Changing a nanobody against ribosomal protein L17

The surface this nanobody comes to cover on 50S ribosomal protein L17 is mostly helical, with a little loop, and it mixes charged, polar and hydrophobic side chains. Nothing here has been measured: the structures are predictions, and every statement about binding is inferred from them.

The target sequence is: MRHGVKKVKLGSDRDHGRSMVKNISIDLIIHEKVKTIAGRAQAVMPLVEKLIGVAKRPNKTLAIKHISKALNHENASKKLIEVLAKRYEGKNSGYVRKTFLKYRKGDNAHLVLIELV

The starting nanobody is: QVKLEESGGGLVQAGGSLRLSCAASERISDDYSTAWFRQAPGAEREFVAVIYQIAGFTYYADSVKGRFTISRDNAKVTVYLQMNNLKREDTAVYFCAVRSTYSPPDSEKNVKYWGQGTQVTVSS

Structure prediction before any mutation:
């Protein structure tokens, strides 16, 4: 990969990638299941796991601030605080699982289902 | 014992709007959420919308999403359901319910207090 190709891709691809991971994370939080490609799931799963952990912290003011900065989505942040933190109160990790669905033929991507446990 | 009083029901033409109110006799603790359910004649009661007390999380049934808005007053004693673009399928008795936040958003489980219900009738 040549350096010039990376320069063309960096700003746009990086911003698009962060926005896509955030949007998929929001969808997972709100709907509790989402189909995506394995590469995106690898970024989404640890983010959502961390945010659920943050939502469980006793200082809800700081937790809300952290989650809001990460997601910039008011209702998803509220769901983490009011629903998911309580649901996973007794669980220390493993809030999200990934299931292989199929190998997508057009671009050879692995299609996966990620879902809240 | 908290008492819930629904109001704002009535007869309205399709496409019209109504605003339901659920007034609690005292402030509802932050450990509860307030939901609306509805029951059409001959049908099982179904979830409509819920609002939570701490951060104000809201959740809607798919059938009302985009048309109905749940909200609360600053004193947290009254919850509102703004119903826009009403359809004949929205005809039902609407019940206010105060329930524990440990249940799923759309669940009837752990309802502590039910209101008496208010009739909404949508004519063609």
């Amino acid at each position: 990969m040549r350096h010039g190709v990376k320069k063309v891709k960096l700003g746009s691809d990086r911003d698009h990638g962060r926005s896509m991971v955030k949007n998929i994370s929001i969808d997972l939080i709100i709907h509790e299941k989402v189909k995506t490609i394995a590469g995106r799931a690898q970024a989404v799963m640890p983010l959502v796991e961390k945010l659920i952990g943050v939502a469980k912290r006793p200082n809800k003011t700081l937790a809300i601030k952290h989650i809001s900065k990460a997601l910039n989505h008011e209702n998803a942040s509220k769901k983490l605080i009011e629903v998911l933190a309580k649901r996973y109160e007794g669980k220390n990790s493993g809030y999200v699982r990934k299931t292989f669905l199929k190998y997508r033929k057009g671009d050879n991507a692995h299609l996966v289902l990620i879902e809240l446990v | 014992q908290v008492k819930l009083e629904e109001s704002g029901g009535g007869l309205v033409q399709a496409g019209g709007s109504l605003r339901l109110s659920c007034a609690a006799s005292e402030r509802i603790s932050d450990d509860y959420s307030t939901a609306w359910f509805r029951q059409a004649p001959g049908a099982e009661r179904e979830f409509v919308a819920v609002i939570y007390q701490i951060a104000g999380f809201t959740y809607y049934a798919d059938s009302v999403k985009g048309r109905f808005t749940i909200s609360r007053d600053n004193a947290k004693v009254t919850v509102y359901l703004q119903m826009n673009n009403l359809k004949r399928e929205d005809t039902a008795v609407y019940f206010c319910a105060v329930r524990s936040t440990y249940s799923p958003p759309d669940s009837e489980k752990n309802v502590k207090y039910w209101g008496q219900g208010t009739q909404v009738t949508v004519s063609s």

Residues are numbered sequentially along each chain, without an antibody numbering scheme. Each variant is made from the best design so far, called the baseline, and compared with it. All changes are in the nanobody.

The first variant, A55→R/G56→Q/Y102→E, is a poorer predicted binder than the start. It puts long polar side chains in place of two small residues in the CDR2 loop, and an acid in place of an aromatic ring in CDR3. Neither design can be placed reliably on the target, so contacts cannot explain the difference.

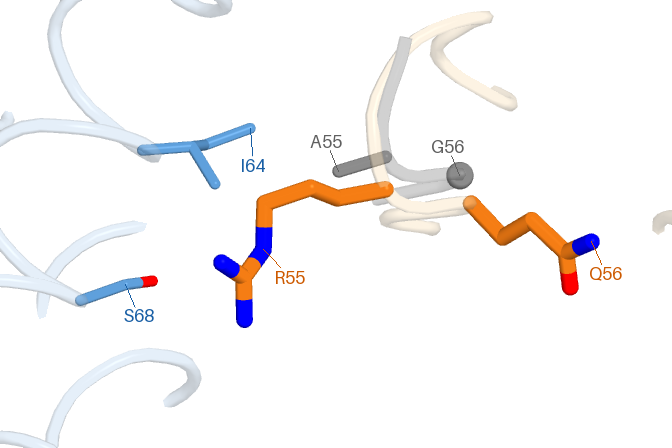
A55→R/G56→Q near target I64 and S68, with the old binder laid onto the new pose, old side chains in gray, new ones in orange and target residues in blue. Each close-up shows one of several predicted models, with close polar atoms joined by dashes; the text goes by what most predictions agree on, which may be fewer bonds.

With Y52→P, predicted binding is reduced. Proline removes an aromatic ring and a backbone NH from CDR2 and may distort the loop. That is only a guess, because the position of the nanobody is uncertain both before and after.

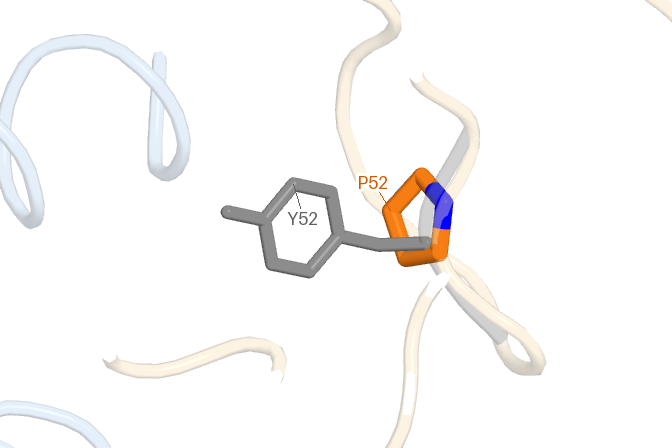
Y52→P, with the old binder laid onto the new pose and no target residue near enough to draw.

A55→F is predicted to strengthen binding. With alanine at this CDR2 position there is no dependable pose, whereas the phenylalanine rests against target I64, K78, I81 and E82, and its backbone hydrogen-bonds to K78 and E82. The isoleucines and the carbon stems of the charged residues offer a nonpolar surface that a broad ring can cover far better than a methyl group. The ring probably anchors the loop, and this variant becomes the baseline.

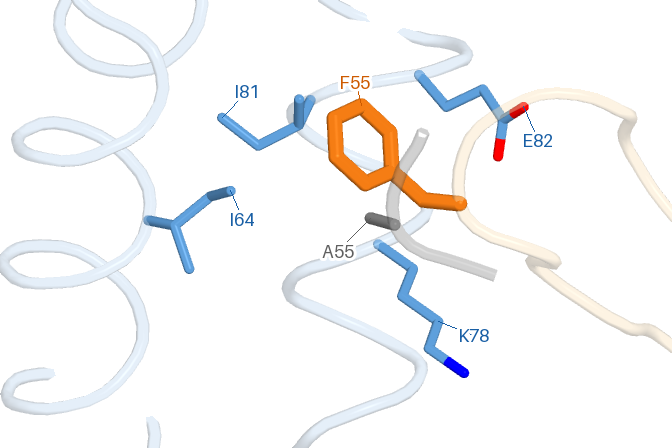
A55→F among target I64, K78, I81 and E82.

The predicted effect of T58→G is strongly negative. In the baseline, this CDR2 threonine makes a backbone hydrogen bond to target N75, and after the change the nanobody has no reliable placement. Glycine could make the same bond, so the likely cost is flexibility: a branched threonine helps hold a backbone extended, while glycine lets it wander.

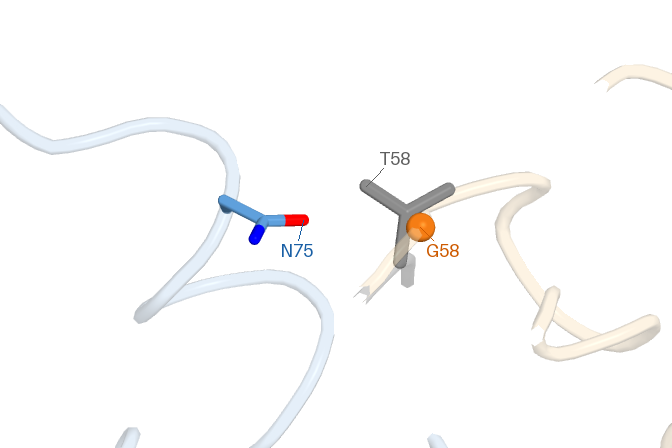
T58→G beside target N75, with the variant laid onto the earlier pose.

F55→K/G56→S gives a much poorer predicted binder. The ring's contacts with target I64, K78, I81 and E82, and the glycine's backbone bond to E82, give way to an uncertain pose. Lysine plausibly fits badly, bringing a positive charge to a nonpolar patch beside target K78, though the serine may also contribute.

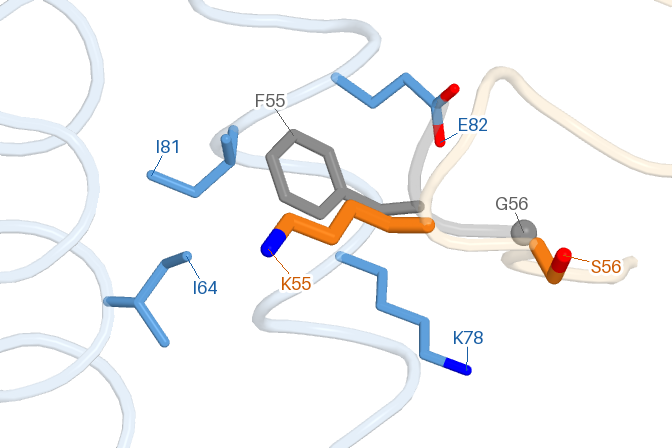
F55→K/G56→S laid onto the earlier pose, with target I64, K78, I81 and E82.

After F57→L/T58→L/Y102→I, the modelled interface deteriorates sharply. Binder F57 in CDR2 lies against target I30, N75, K78, K79 and V83 in the baseline, while the backbones of binder T58 and Y102 bond to target N75 and R87 respectively. The variant cannot be positioned with confidence. All three replacements are hydrophobic, which suggests that shape matters as well as greasiness, but no single change can be blamed.

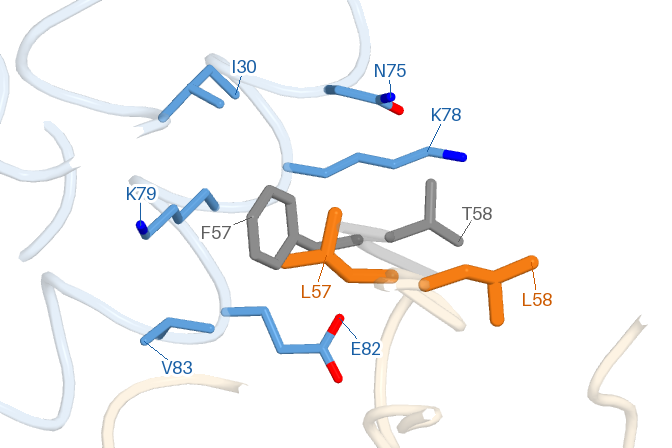
F57→L/T58→L with target I30, N75, K78, K79, E82 and V83.

F57→N/Y102→Q is predicted to weaken binding greatly. Two aromatic rings become polar amides, and no trustworthy pose remains. Asparagine seems too small and polar to replace the ring against target I30 and V83, although its effect cannot be separated from the glutamine's. The baseline still carries only A55→F.

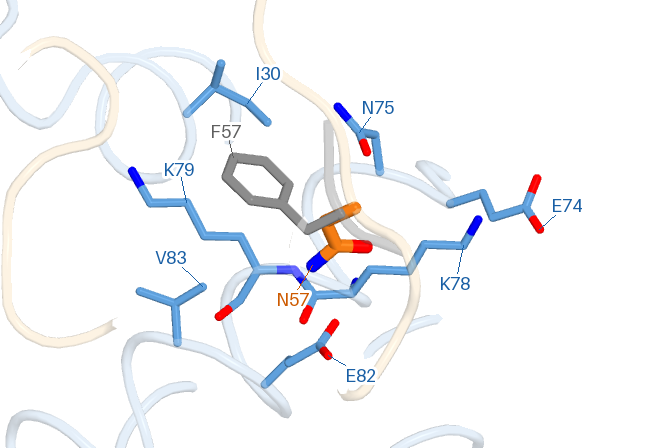
F57→N laid onto the earlier pose, with target I30, E74, N75, K78, K79, E82 and V83.

With I54→V/S103→R, predicted binding is improved. In CDR2, valine keeps the backbone hydrogen bond to target E82 but loses the isoleucine's packing against it. In CDR3, arginine only grazes target R87, just as serine does. These contacts do not explain the gain. Both changes enter the baseline.

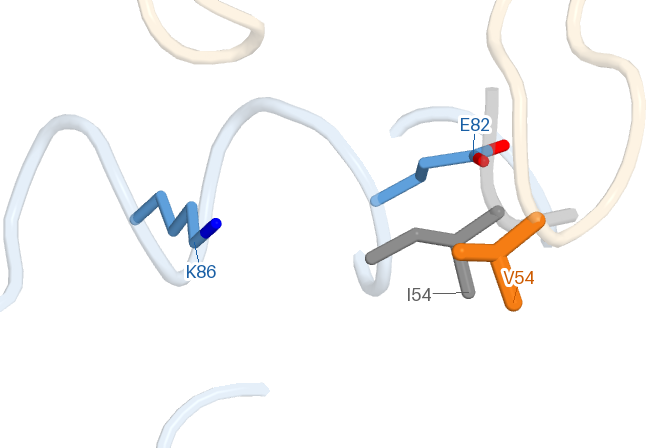
I54→V near target E82 and K86.

F55→R/G56→A/P105→E has a large negative predicted effect. In the baseline, binder F55 covers the patch around target I64 and I81, binder G56 bonds to target E82, and P105 in CDR3 leans on target K79. The variant has no well-defined pose. A glutamate near that lysine might look attractive, but any benefit is outweighed, perhaps by exchanging the ring for a charged arginine.

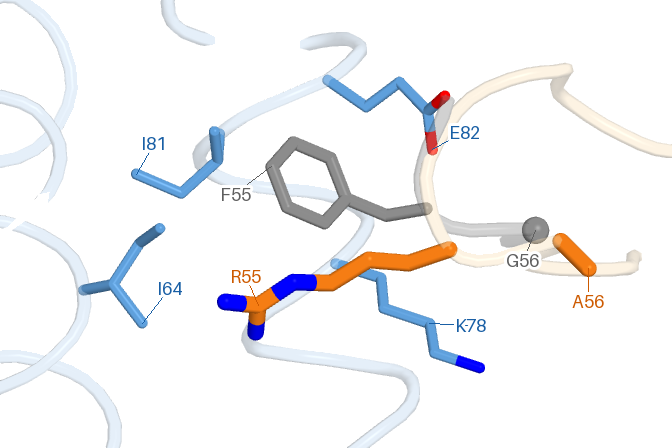
F55→R/G56→A laid onto the earlier pose, with target I64, K78, I81 and E82.

The variant G56→Y/T101→R/R103→E is a poorer predicted binder. Tyrosine keeps the backbone bond to target E82, so that bond does not require glycine. In CDR3, T101 only brushes target V83 and K86, whereas its replacement packs against target E82 and K86 and hydrogen-bonds to the E82 backbone. The new glutamate merely skims target V83 and R87, without forming a salt bridge. Elsewhere, binder F57 loses its backbone bond to target E82, and binder Y102 stops packing against target R87. Those losses may outweigh the new contacts, and the baseline stays as it is.

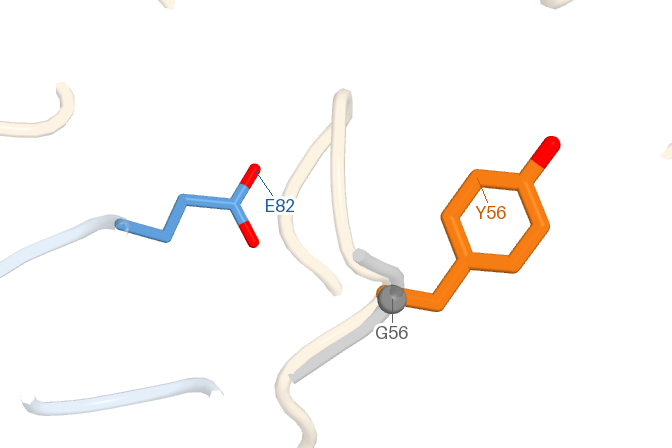
G56→Y beside target E82.

With Q53→N/Y102→F/P105→N, the modelled interface improves. The asparagine in CDR2 preserves the backbone bond to target E82, while the one in CDR3 gives up the proline's contact with target K79 and finds no steady partner. Phenylalanine keeps the tyrosine's packing against target K86 and R87 and its backbone bond to R87, and also reaches V83, a nonpolar neighbour that may suit a ring without a hydroxyl. Binder R103 now hydrogen-bonds to the backbone of target V117 and lies against target R87, despite their like charges. A better-seated CDR3 is a reasonable reading, but no change is tested alone. All three are carried forward.

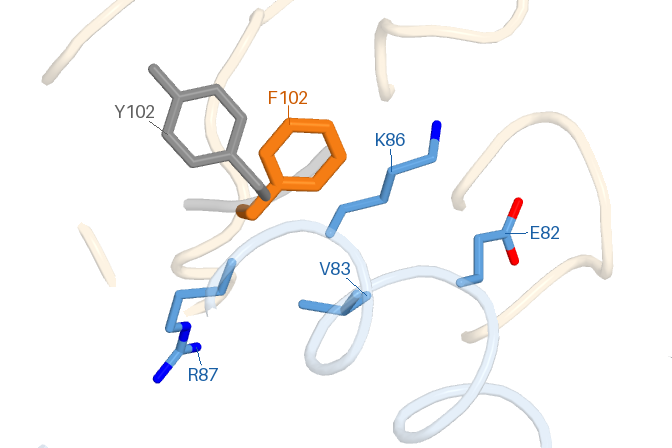
Y102→F with target E82, V83, K86 and R87.

Predicted binding is greatly reduced by Y52→F/F55→L/G56→W. In the baseline, binder Y52 sits against target E82 and V83, alongside the packing of binder F55 and the backbone bond from binder G56 to target E82. The variant has no credible placement. Leucine may cover the nonpolar patch less well, tryptophan may crowd the loop, or the tyrosine hydroxyl may matter.

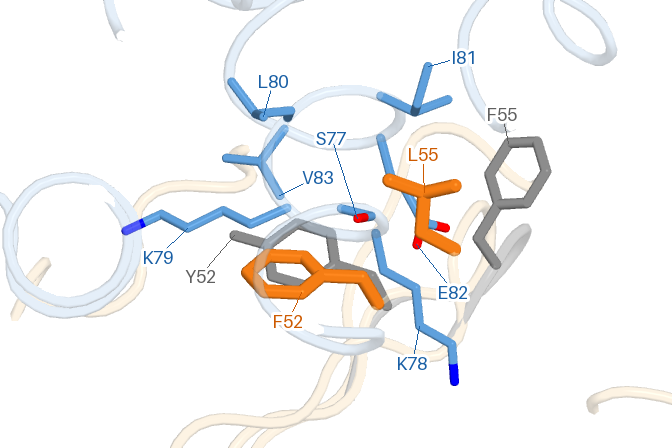
Y52→F/F55→L laid onto the earlier pose, with target residues S77 through V83.

F55→K/G56→N is predicted to weaken binding severely. The pose becomes uncertain, leaving no assurance of the packing around target I64 and I81 or the backbone bonds to target E82. The result fits a preference for a ring over a charge at binder position 55, though its neighbour again changes too.

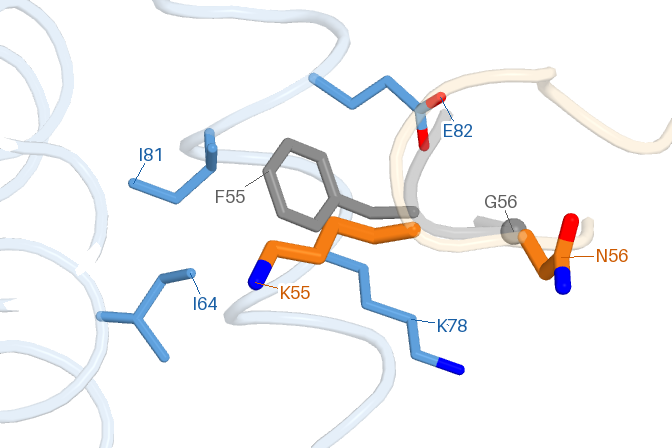
F55→K/G56→N laid onto the earlier pose, with target I64, K78, I81 and E82.

Y52→L/F55→K makes a far poorer predicted binder. It removes the rings that cover target V83, I64 and I81 and that both touch target E82, and the nanobody no longer settles convincingly. Binder G56 is untouched here, so keeping that glycine is not enough to make up for this pair of changes.

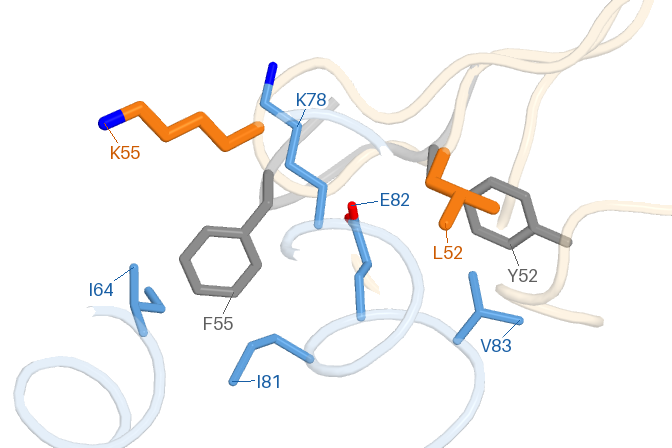
Y52→L/F55→K laid onto the earlier pose, with target I64, K78, I81, E82 and V83.

For N53→G, the predicted effect is strongly negative. The backbone hydrogen bond to target E82 dwindles to a glancing contact, and P104 in CDR3 loses its packing against target K79 and V83. Both glutamine and asparagine support that bond, so glycine probably loosens the backbone, with consequences that reach the neighbouring loop. The change is not kept.

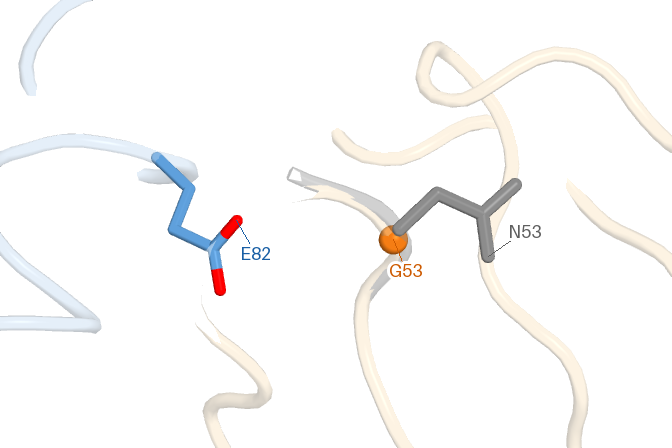
N53→G beside target E82.

The best design overall therefore carries Q53→N/I54→V/A55→F/Y102→F/S103→R/P105→N. It is a far better predicted binder than the start, although its interface is modelled with only moderate confidence.

Its sequence is: QVKLEESGGGLVQAGGSLRLSCAASERISDDYSTAWFRQAPGAEREFVAVIYNVFGFTYYADSVKGRFTISRDNAKVTVYLQMNNLKREDTAVYFCAVRSTFRPNDSEKNVKYWGQGTQVTVSS

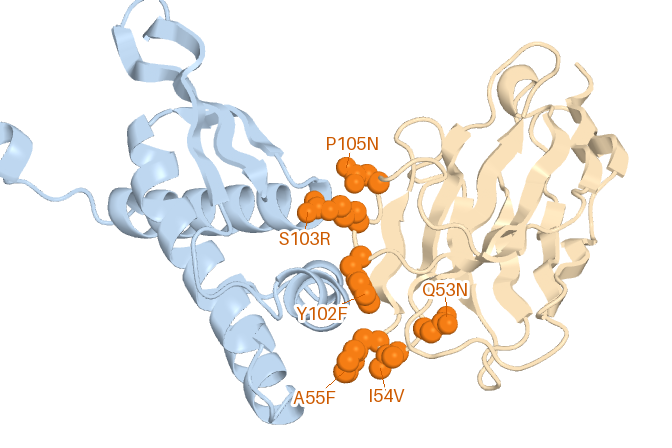
The whole final complex, with the target in pale blue, the binder in pale orange and the side chains that differ from the start as orange spheres.

The predictions favor a binder that presents backbone to target E82 and covers the surrounding surface with aromatic rings. CDR2 does most of this. Binder residues 53 through 57 make backbone hydrogen bonds to target E82, and binder T58 makes one to target N75. Phenylalanine at binder position 55, against target I64, K78, I81 and E82, is the best-supported choice, since it improves predicted binding on its own. Around it, binder Y52 covers target E82 and V83, binder F57 covers target N75, K78, K79 and V83, and binder Y59 meets target I30.

In CDR3, the favored design has a nonpolar ring at position 102 against target V83, K86 and R87, an arginine at 103 reaching target R87 and V117, and a proline at 104 against target K79 and V83. D31 in CDR1 adds a salt bridge to target K86. These preferences are less certain, because binder positions 102 and 103 change only alongside others, and 31, 59 and 104 are never varied.

The predictions argue against glycine at binder positions 53 and 58, where a side chain appears to steady a hydrogen-bonding backbone. On the evidence of combined changes, they also disfavor a positive charge at binder position 55 and the loss of the aromatic rings at 52, 55, 57 and 102.